The binder, a nanobody, covered a mostly helical surface of a bacterial HxlR family transcriptional regulator. Its CDR3 lay across a patch rich in aromatic and aliphatic side chains, while CDR1 and CDR2 met a more polar, partly acidic stretch. All structures and effects on binding were computed, not measured.

Target sequence: MMVMAVLERPTRFNEIKRQLEGVTQRVLTQTLRKLERNGMIRRRVLETSPLGVEYSITPLGESFRDPFTRLYEWTVEHSDDVLSAQHEYDARRATG

Starting binder: EVQLVESGGGVVQPGGSLRLSCAASGFTDNNHLLYWYRQAAGIERELIASIGVKGKGYYVDSVKGRFTISRDNSENTMYLQMNSLRAEDTGLYYCARTPIYLYIFRALFGGDQAYWGQGTLVTVSS

Computed backbone of the complex, before any changes:
Amino acid sequence: MMVMAVLERPTRFNEIKRQLEGVTQRVLTQTLRKLERNGMIRRRVLETSPLGVEYSITPLGESFRDPFTRLYEWTVEHSDDVLSAQHEYDARRATG
Amino acid sequence: EVQLVESGGGVVQPGGSLRLSCAASGFTDNNHLLYWYRQAAGIERELIASIGVKGKGYYVDSVKGRFTISRDNSENTMYLQMNSLRAEDTGLYYCARTPIYLYIFRALFGGDQAYWGQGTLVTVSS
């Protein structure tokens, strides 16, 4: 389940984790960090007690939804072919 | 929270067979790539088999023809049937599972496998 699909509005880390069934805290933290680094989301520290962190999607992130969805569909259909190609490539390198 | 648990390892003589299982919990769909890795002592973990969303298995040459990877989506479980076992097959066997969302994400932005089991030991000795 994509993090950006959950961010219809500014959302706290624990709420994102709850909506993304099964994701670990480590994986979610890494994913959010990479999304922020690539300009897809924005992180904001809240002035609450206790301190909170909120994530929201950026205009760039919004523009990414449709291409990502199409790539997801392609990958579901073609991942077996990609795996085949990876194995063939790896086998050629191993014969050296 | 997602968990992967391997089972089915043990001690077997050369030429013998074992069936490894990797049970998963906490996932809600079947759009995942599934993997088996093994690690012999003093060697880096190596990928030995993969299975895609459509259920086709892919293998490294050293195990092709002897090992069969399969998946049972109704039980959230993947298997590795190991036949004609050899001494060099000895090692820790790990399962890994990658949701398609993360597979694409890592292709675009980098990253390591996210979900690993703890490993099950296979020993092939006479």

Numbering runs sequentially along each chain, without an antibody scheme, and residues are the binder's unless marked as the target's. Each mutant was built on and ranked against the working design, meaning the best so far, and its edits were kept only if it ranked higher.

## Mutant 1: I100L

I100 in CDR3 rested against target Y72, T75 and V76. The prediction for I100L was unfavorable. The mutant could not be placed reliably on the target; perhaps isoleucine's branching fitted this helix face better.

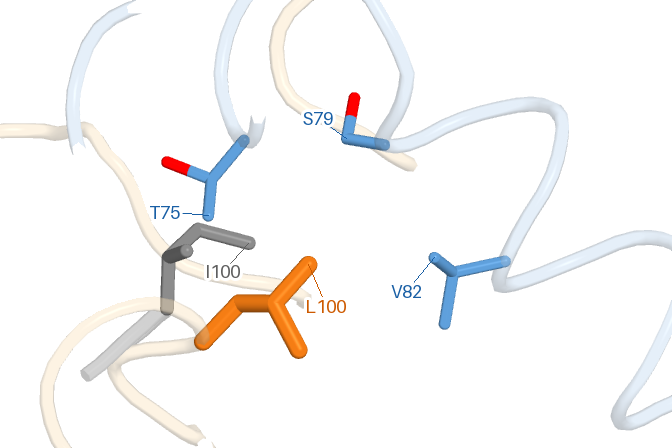
I100L near target T75, S79 and V82, with the old binder overlaid on the new pose, the old side chain gray, the new one orange and target residues blue. Throughout, dashed lines are the polar contacts of just the one model drawn; a bond that most other predictions lack is treated as absent in the text.

## Mutant 2: T28W/Y115V

T28 in CDR1 grazed target E21, and Y115 in CDR3 lay against target T24 and V27. The binder bearing T28W/Y115V was predicted to engage less tightly than the working design. No dependable pose emerged, and either the added bulk or the lost ring could have been responsible.

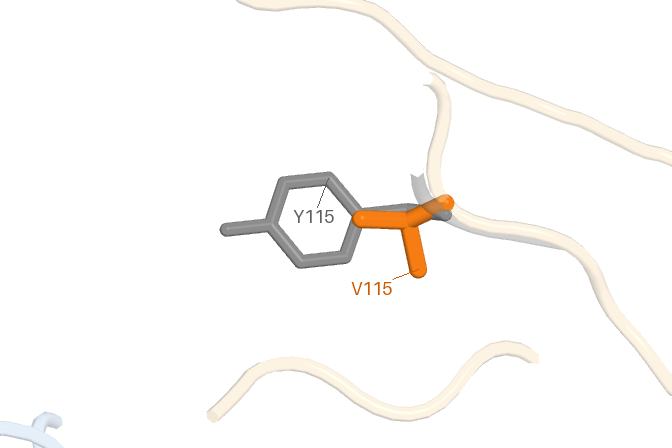
Y115V, with the old binder overlaid on the new pose and no target residue close enough to draw.

## Mutant 3: L108F/F109A

Both CDR3 residues touched target F64, and F109 also reached target N38. The L108F/F109A mutant was predicted to lose affinity. Its placement was uncertain, but a ring at 108 apparently could not replace the one removed next door.

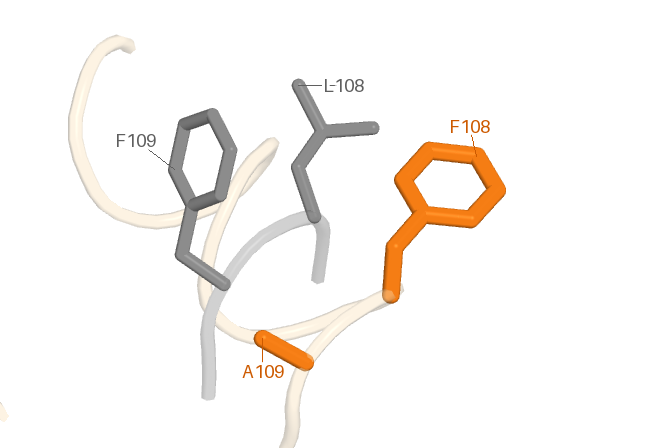
L108F/F109A, with the old binder superposed on the new pose and no target residue nearby.

## Mutant 4: T28Y/A114L

T28 brushed target E21, while the backbone of A114 in CDR3 hydrogen-bonded to target R26. The computed consequence of T28Y/A114L for complex formation was a loss. Either larger side chain might have crowded the interface, though no trustworthy structure showed this.

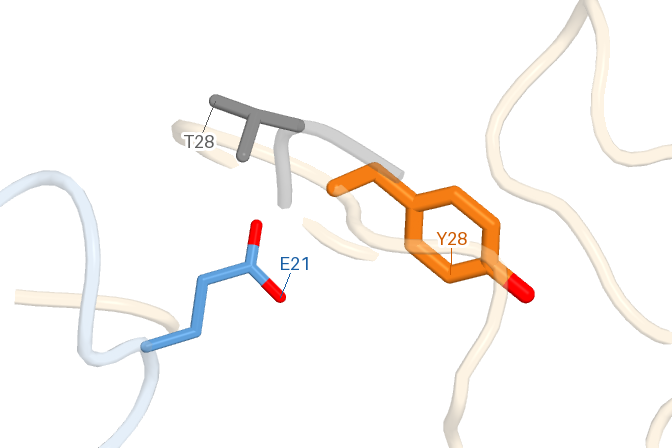
T28Y beside target E21.

## Mutant 5: F109L

F109 sat against target N38 and F64. F109L, on its own, was modelled as unfavorable. The new contacts were unresolved, but since leucine is also hydrophobic, the ring's size or flat face probably mattered.

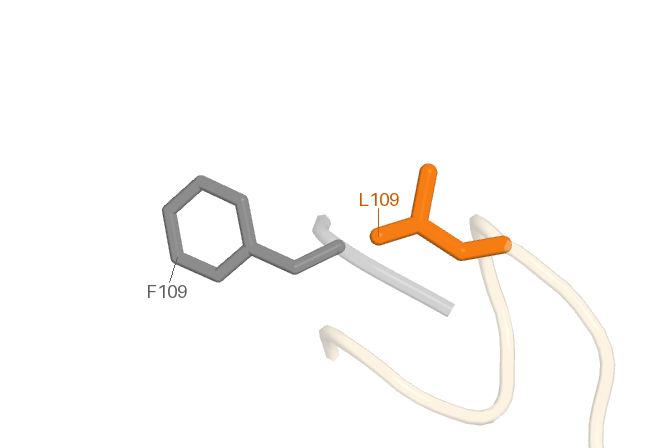
F109L, with the old binder overlaid on the new pose and no target residue in range.

## Mutant 6: L33T

L33 in CDR1 made a nonpolar contact with target L83. With L33T, the binder was expected to hold the target less tightly than the working design did. The pose was doubtful; shorter, more polar threonine plausibly covered the target leucine less well.

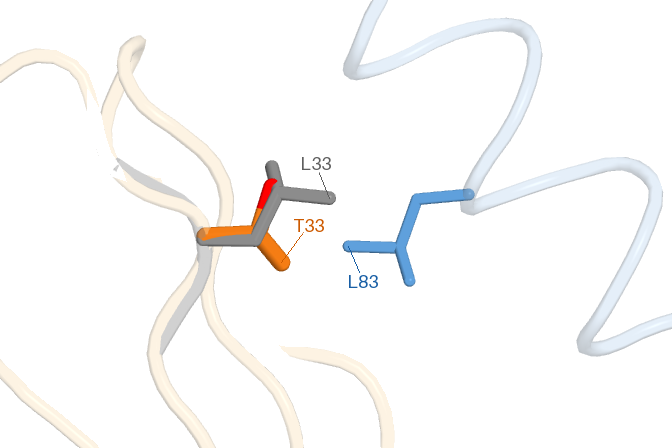
L33T near target L83, with the old binder superposed on the new pose.

## Mutant 7: G111W

G111 in CDR3 only skimmed target K34. The G111W mutant lost predicted affinity. No reliable complex resulted, possibly because tryptophan lacked room or the loop needed glycine's flexibility.

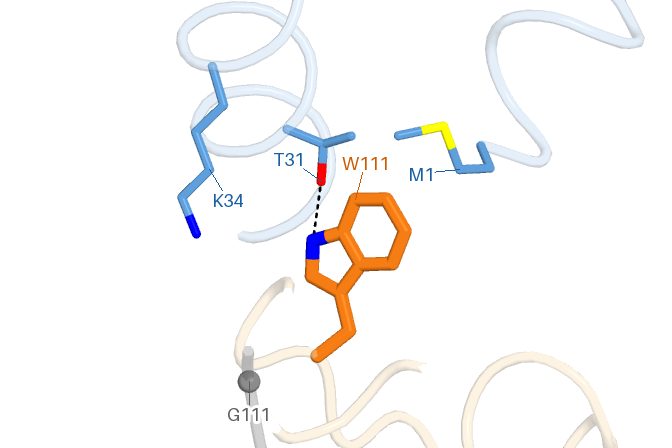
G111W with target M1, T31 and K34.

## Mutant 8: G52R/K54E

In CDR2, G52 lightly touched target S79, D80 and L83, and K54 leaned on target E77 and D80. For complex formation, G52R/K54E meant a predicted loss. The geometry was uncertain: glutamate may have been repelled by the target's acids, or arginine may not have fitted.

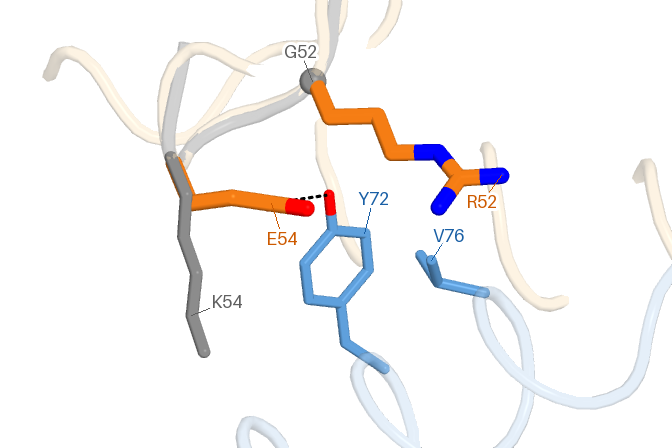
G52R/K54E near target Y72 and V76, with the old binder overlaid on the new pose.

## Mutant 9: K56H/Y103S

K56 in CDR2 grazed target D80, while Y103 in CDR3 contacted target T75 and hydrogen-bonded to target Q86. K56H/Y103S was computed to be unfavorable. No firm pose was found. Serine was probably too short for tyrosine's contacts, but neither edit was tested alone.

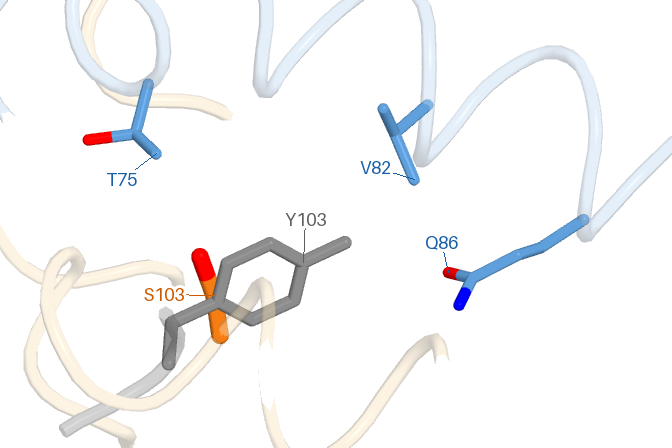
Y103S with target T75, V82 and Q86.

## Mutant 10: Y101T/L108W

In CDR3, Y101 touched target M1, M2, F68 and Y72, and L108 touched target F64. The binder carrying Y101T/L108W was modelled as engaging less tightly than the working design. Without a credible pose, threonine's short reach and tryptophan's bulk both remained possible causes.

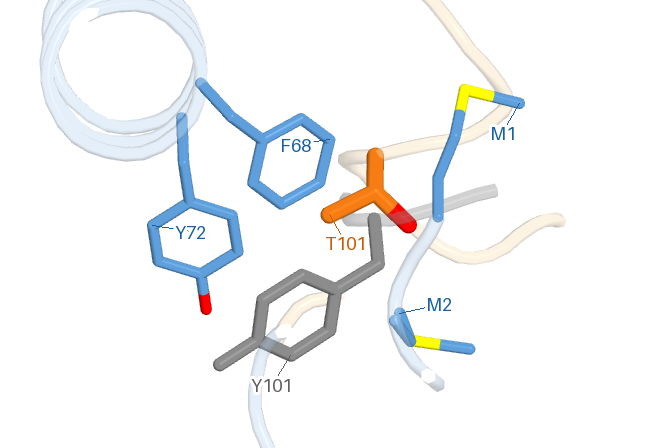
Y101T with target M1, M2, F68 and Y72.

## Mutant 11: I100V/Y103F

I100 lay on target Y72, T75 and V76, and Y103 on target T75, with a hydrogen bond to target Q86. The I100V/Y103F mutant was expected to lose affinity. Its contacts could not be assigned, but the result suggested that the missing methyl, the missing hydroxyl or both had been useful.

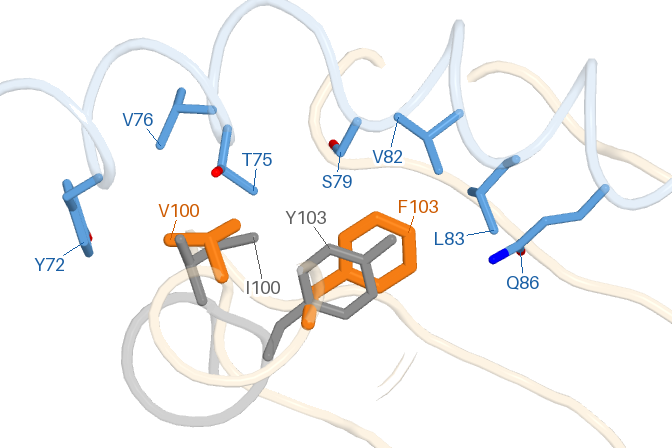
I100V/Y103F among target residues including Y72, T75, V76 and Q86.

## Mutant 12: Y101E

Y101 spanned target M1, M2, F68 and Y72. The predicted consequence of Y101E for complex formation was a gain, and the edit joined the working design. E101 kept target F68 and Y72 but left both methionines, while F109 picked up target M40. Glutamate's methylenes may have supplied enough packing with less bulk, although the contacts did not clearly explain the gain.

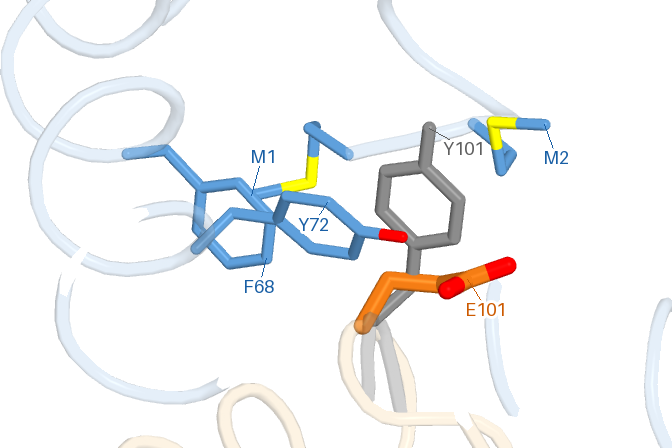
Y101E with target M1, M2, F68 and Y72.

## Mutant 13: F105L

F105 in CDR3 pressed against target T31, K34 and L35. F105L was predicted to be strongly favorable and was carried forward. L105 met target F68 instead. The V53 backbone gained a hydrogen bond to target S79, K56 settled against target D80, and F109 traded target M40 for target K34, while K54 lost a hydrogen bond to the backbone of target E77. Such scattered changes suggested that the smaller hydrophobic residue let the whole binder seat better.

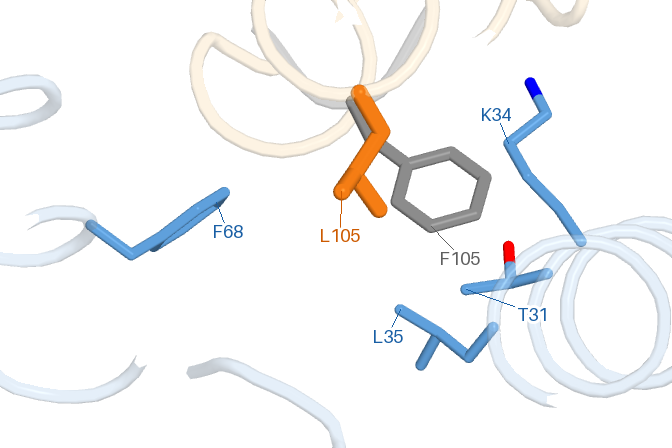
F105L with target T31, K34, L35 and F68.

## Mutant 14: F109R

F109 now contacted target K34, N38 and F64. The binder bearing F109R was predicted to engage far less tightly than the working design. It had no well-defined pose. Arginine likely sacrificed aromatic packing while bringing positive charge near the target lysine.

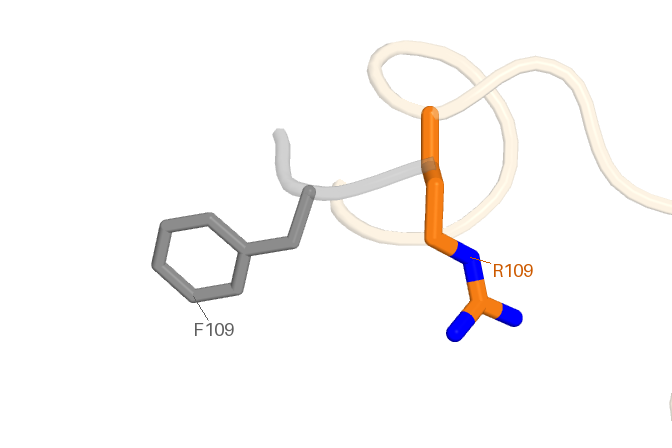
F109R, with the old binder superposed on the new pose and no target residue near enough to show.

## Mutant 15: D29F

D29 in CDR1 made only glancing contact with target Y72. The D29F mutant suffered a large loss of predicted affinity. It could not be positioned with confidence, and so slight an original contact did not explain the result; aspartate may have supported the loop's shape.

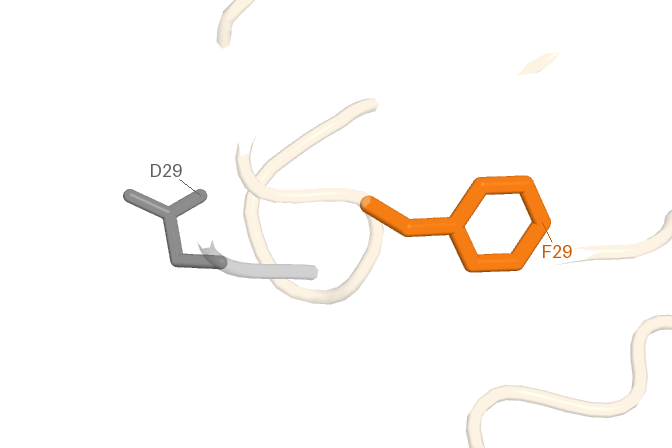
D29F, with the old binder overlaid on the new pose and no target residue nearby.

## Mutant 16: G26H

G26 in CDR1 skimmed target loop residues E21 and G22. G26H made essentially no difference to computed complex formation and was not kept. Histidine touched the same pair just as lightly, and K56 lost its packing against target D80. This peripheral position seemed to offer room but little to grip.

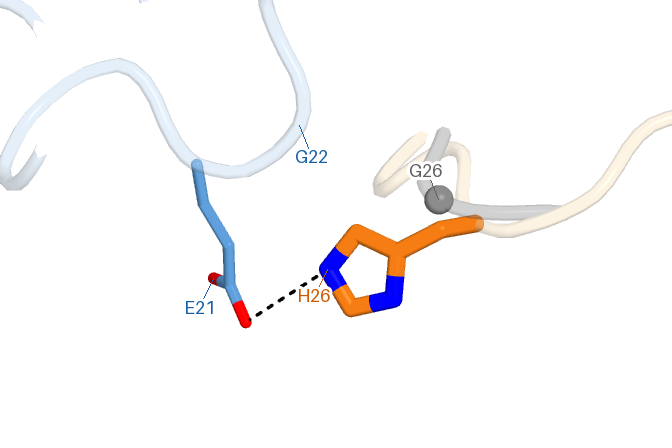
G26H beside target E21 and G22.

## Mutant 17: K56R/Y58S

In CDR2, K56 lay against target D80 and hydrogen-bonded to it through its own backbone. Y58 covered target D80, L83, S84 and H87 and hydrogen-bonded to the backbone of that aspartate. The binder with K56R/Y58S was predicted to engage more tightly than the working design, and both edits were kept.

R56 retained lysine's contacts, adding a hydrogen bond to the backbone of target D80 and a salt bridge with target D81. S58 hydrogen-bonded to the backbone of target S84 and touched target H87. Y35 gained contact with target L83, L47 with target H87, and the G52 backbone bonded to target D80, against which K54 no longer packed. Arginine plausibly suited the acidic patch while serine let neighbors approach, but their contributions were not separated.

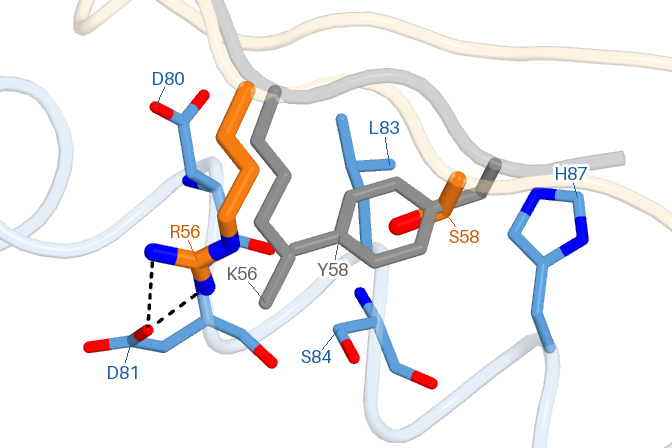
K56R/Y58S with target D80, D81, L83, S84 and H87.

## Mutant 18: E101G

E101 rested on target F68 and Y72. With E101G, the binder was modelled as holding less tightly than the working design. Glycine scarcely reached either ring, although L102 gained contact with target T31. Position 101 apparently benefited from a side chain long enough to meet those aromatics.

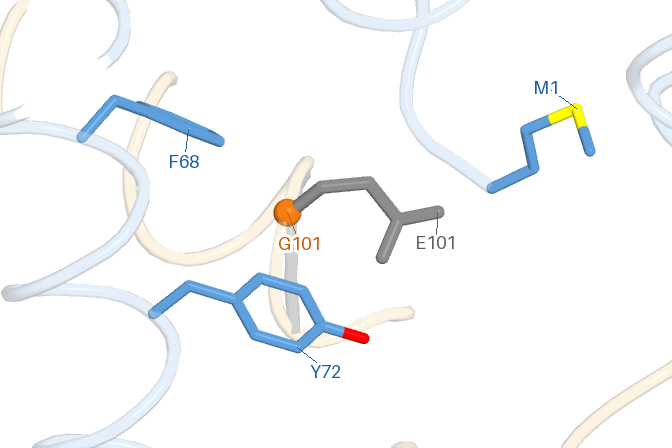
E101G with target M1, F68 and Y72.

## The final design and the target's preferences

Mutant 17, carrying K56R/Y58S/Y101E/F105L, was best overall. It ranked far above the start in predicted binding, with a confidently modelled interface.

Final binder: EVQLVESGGGVVQPGGSLRLSCAASGFTDNNHLLYWYRQAAGIERELIASIGVKGRGSYVDSVKGRFTISRDNSENTMYLQMNSLRAEDTGLYYCARTPIELYILRALFGGDQAYWGQGTLVTVSS

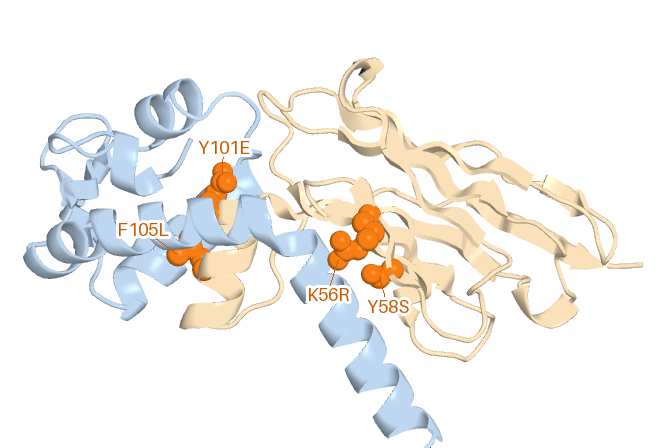
The whole final complex, with the target pale blue, the binder pale orange and side chains differing from the start as orange spheres.

The predictions favored closely fitted, mostly hydrophobic CDR3 side chains: isoleucine at 100 against target Y72, T75 and V76, leucine over phenylalanine at 105 against target L35 and F68, and phenylalanine at 109 against target K34, N38 and F64. At 101, glutamate outranked tyrosine and glycine. Y103, I104, L108 and Y115 also carried the interface, though I104 was never edited and the others changed only in double mutants.

Around target E77 to H87, the predictions favored leucine at 33, CDR2 backbone hydrogen bonds to target D80, and basic residues at 54 and 56 facing target E77 and D81, with a small polar residue at 58. The CDR2 evidence came only from paired edits. The predictions disfavored leucine at 100, threonine at 33, tryptophan at 111, leucine at 109 and, most strongly, arginine at 109 or phenylalanine at 29.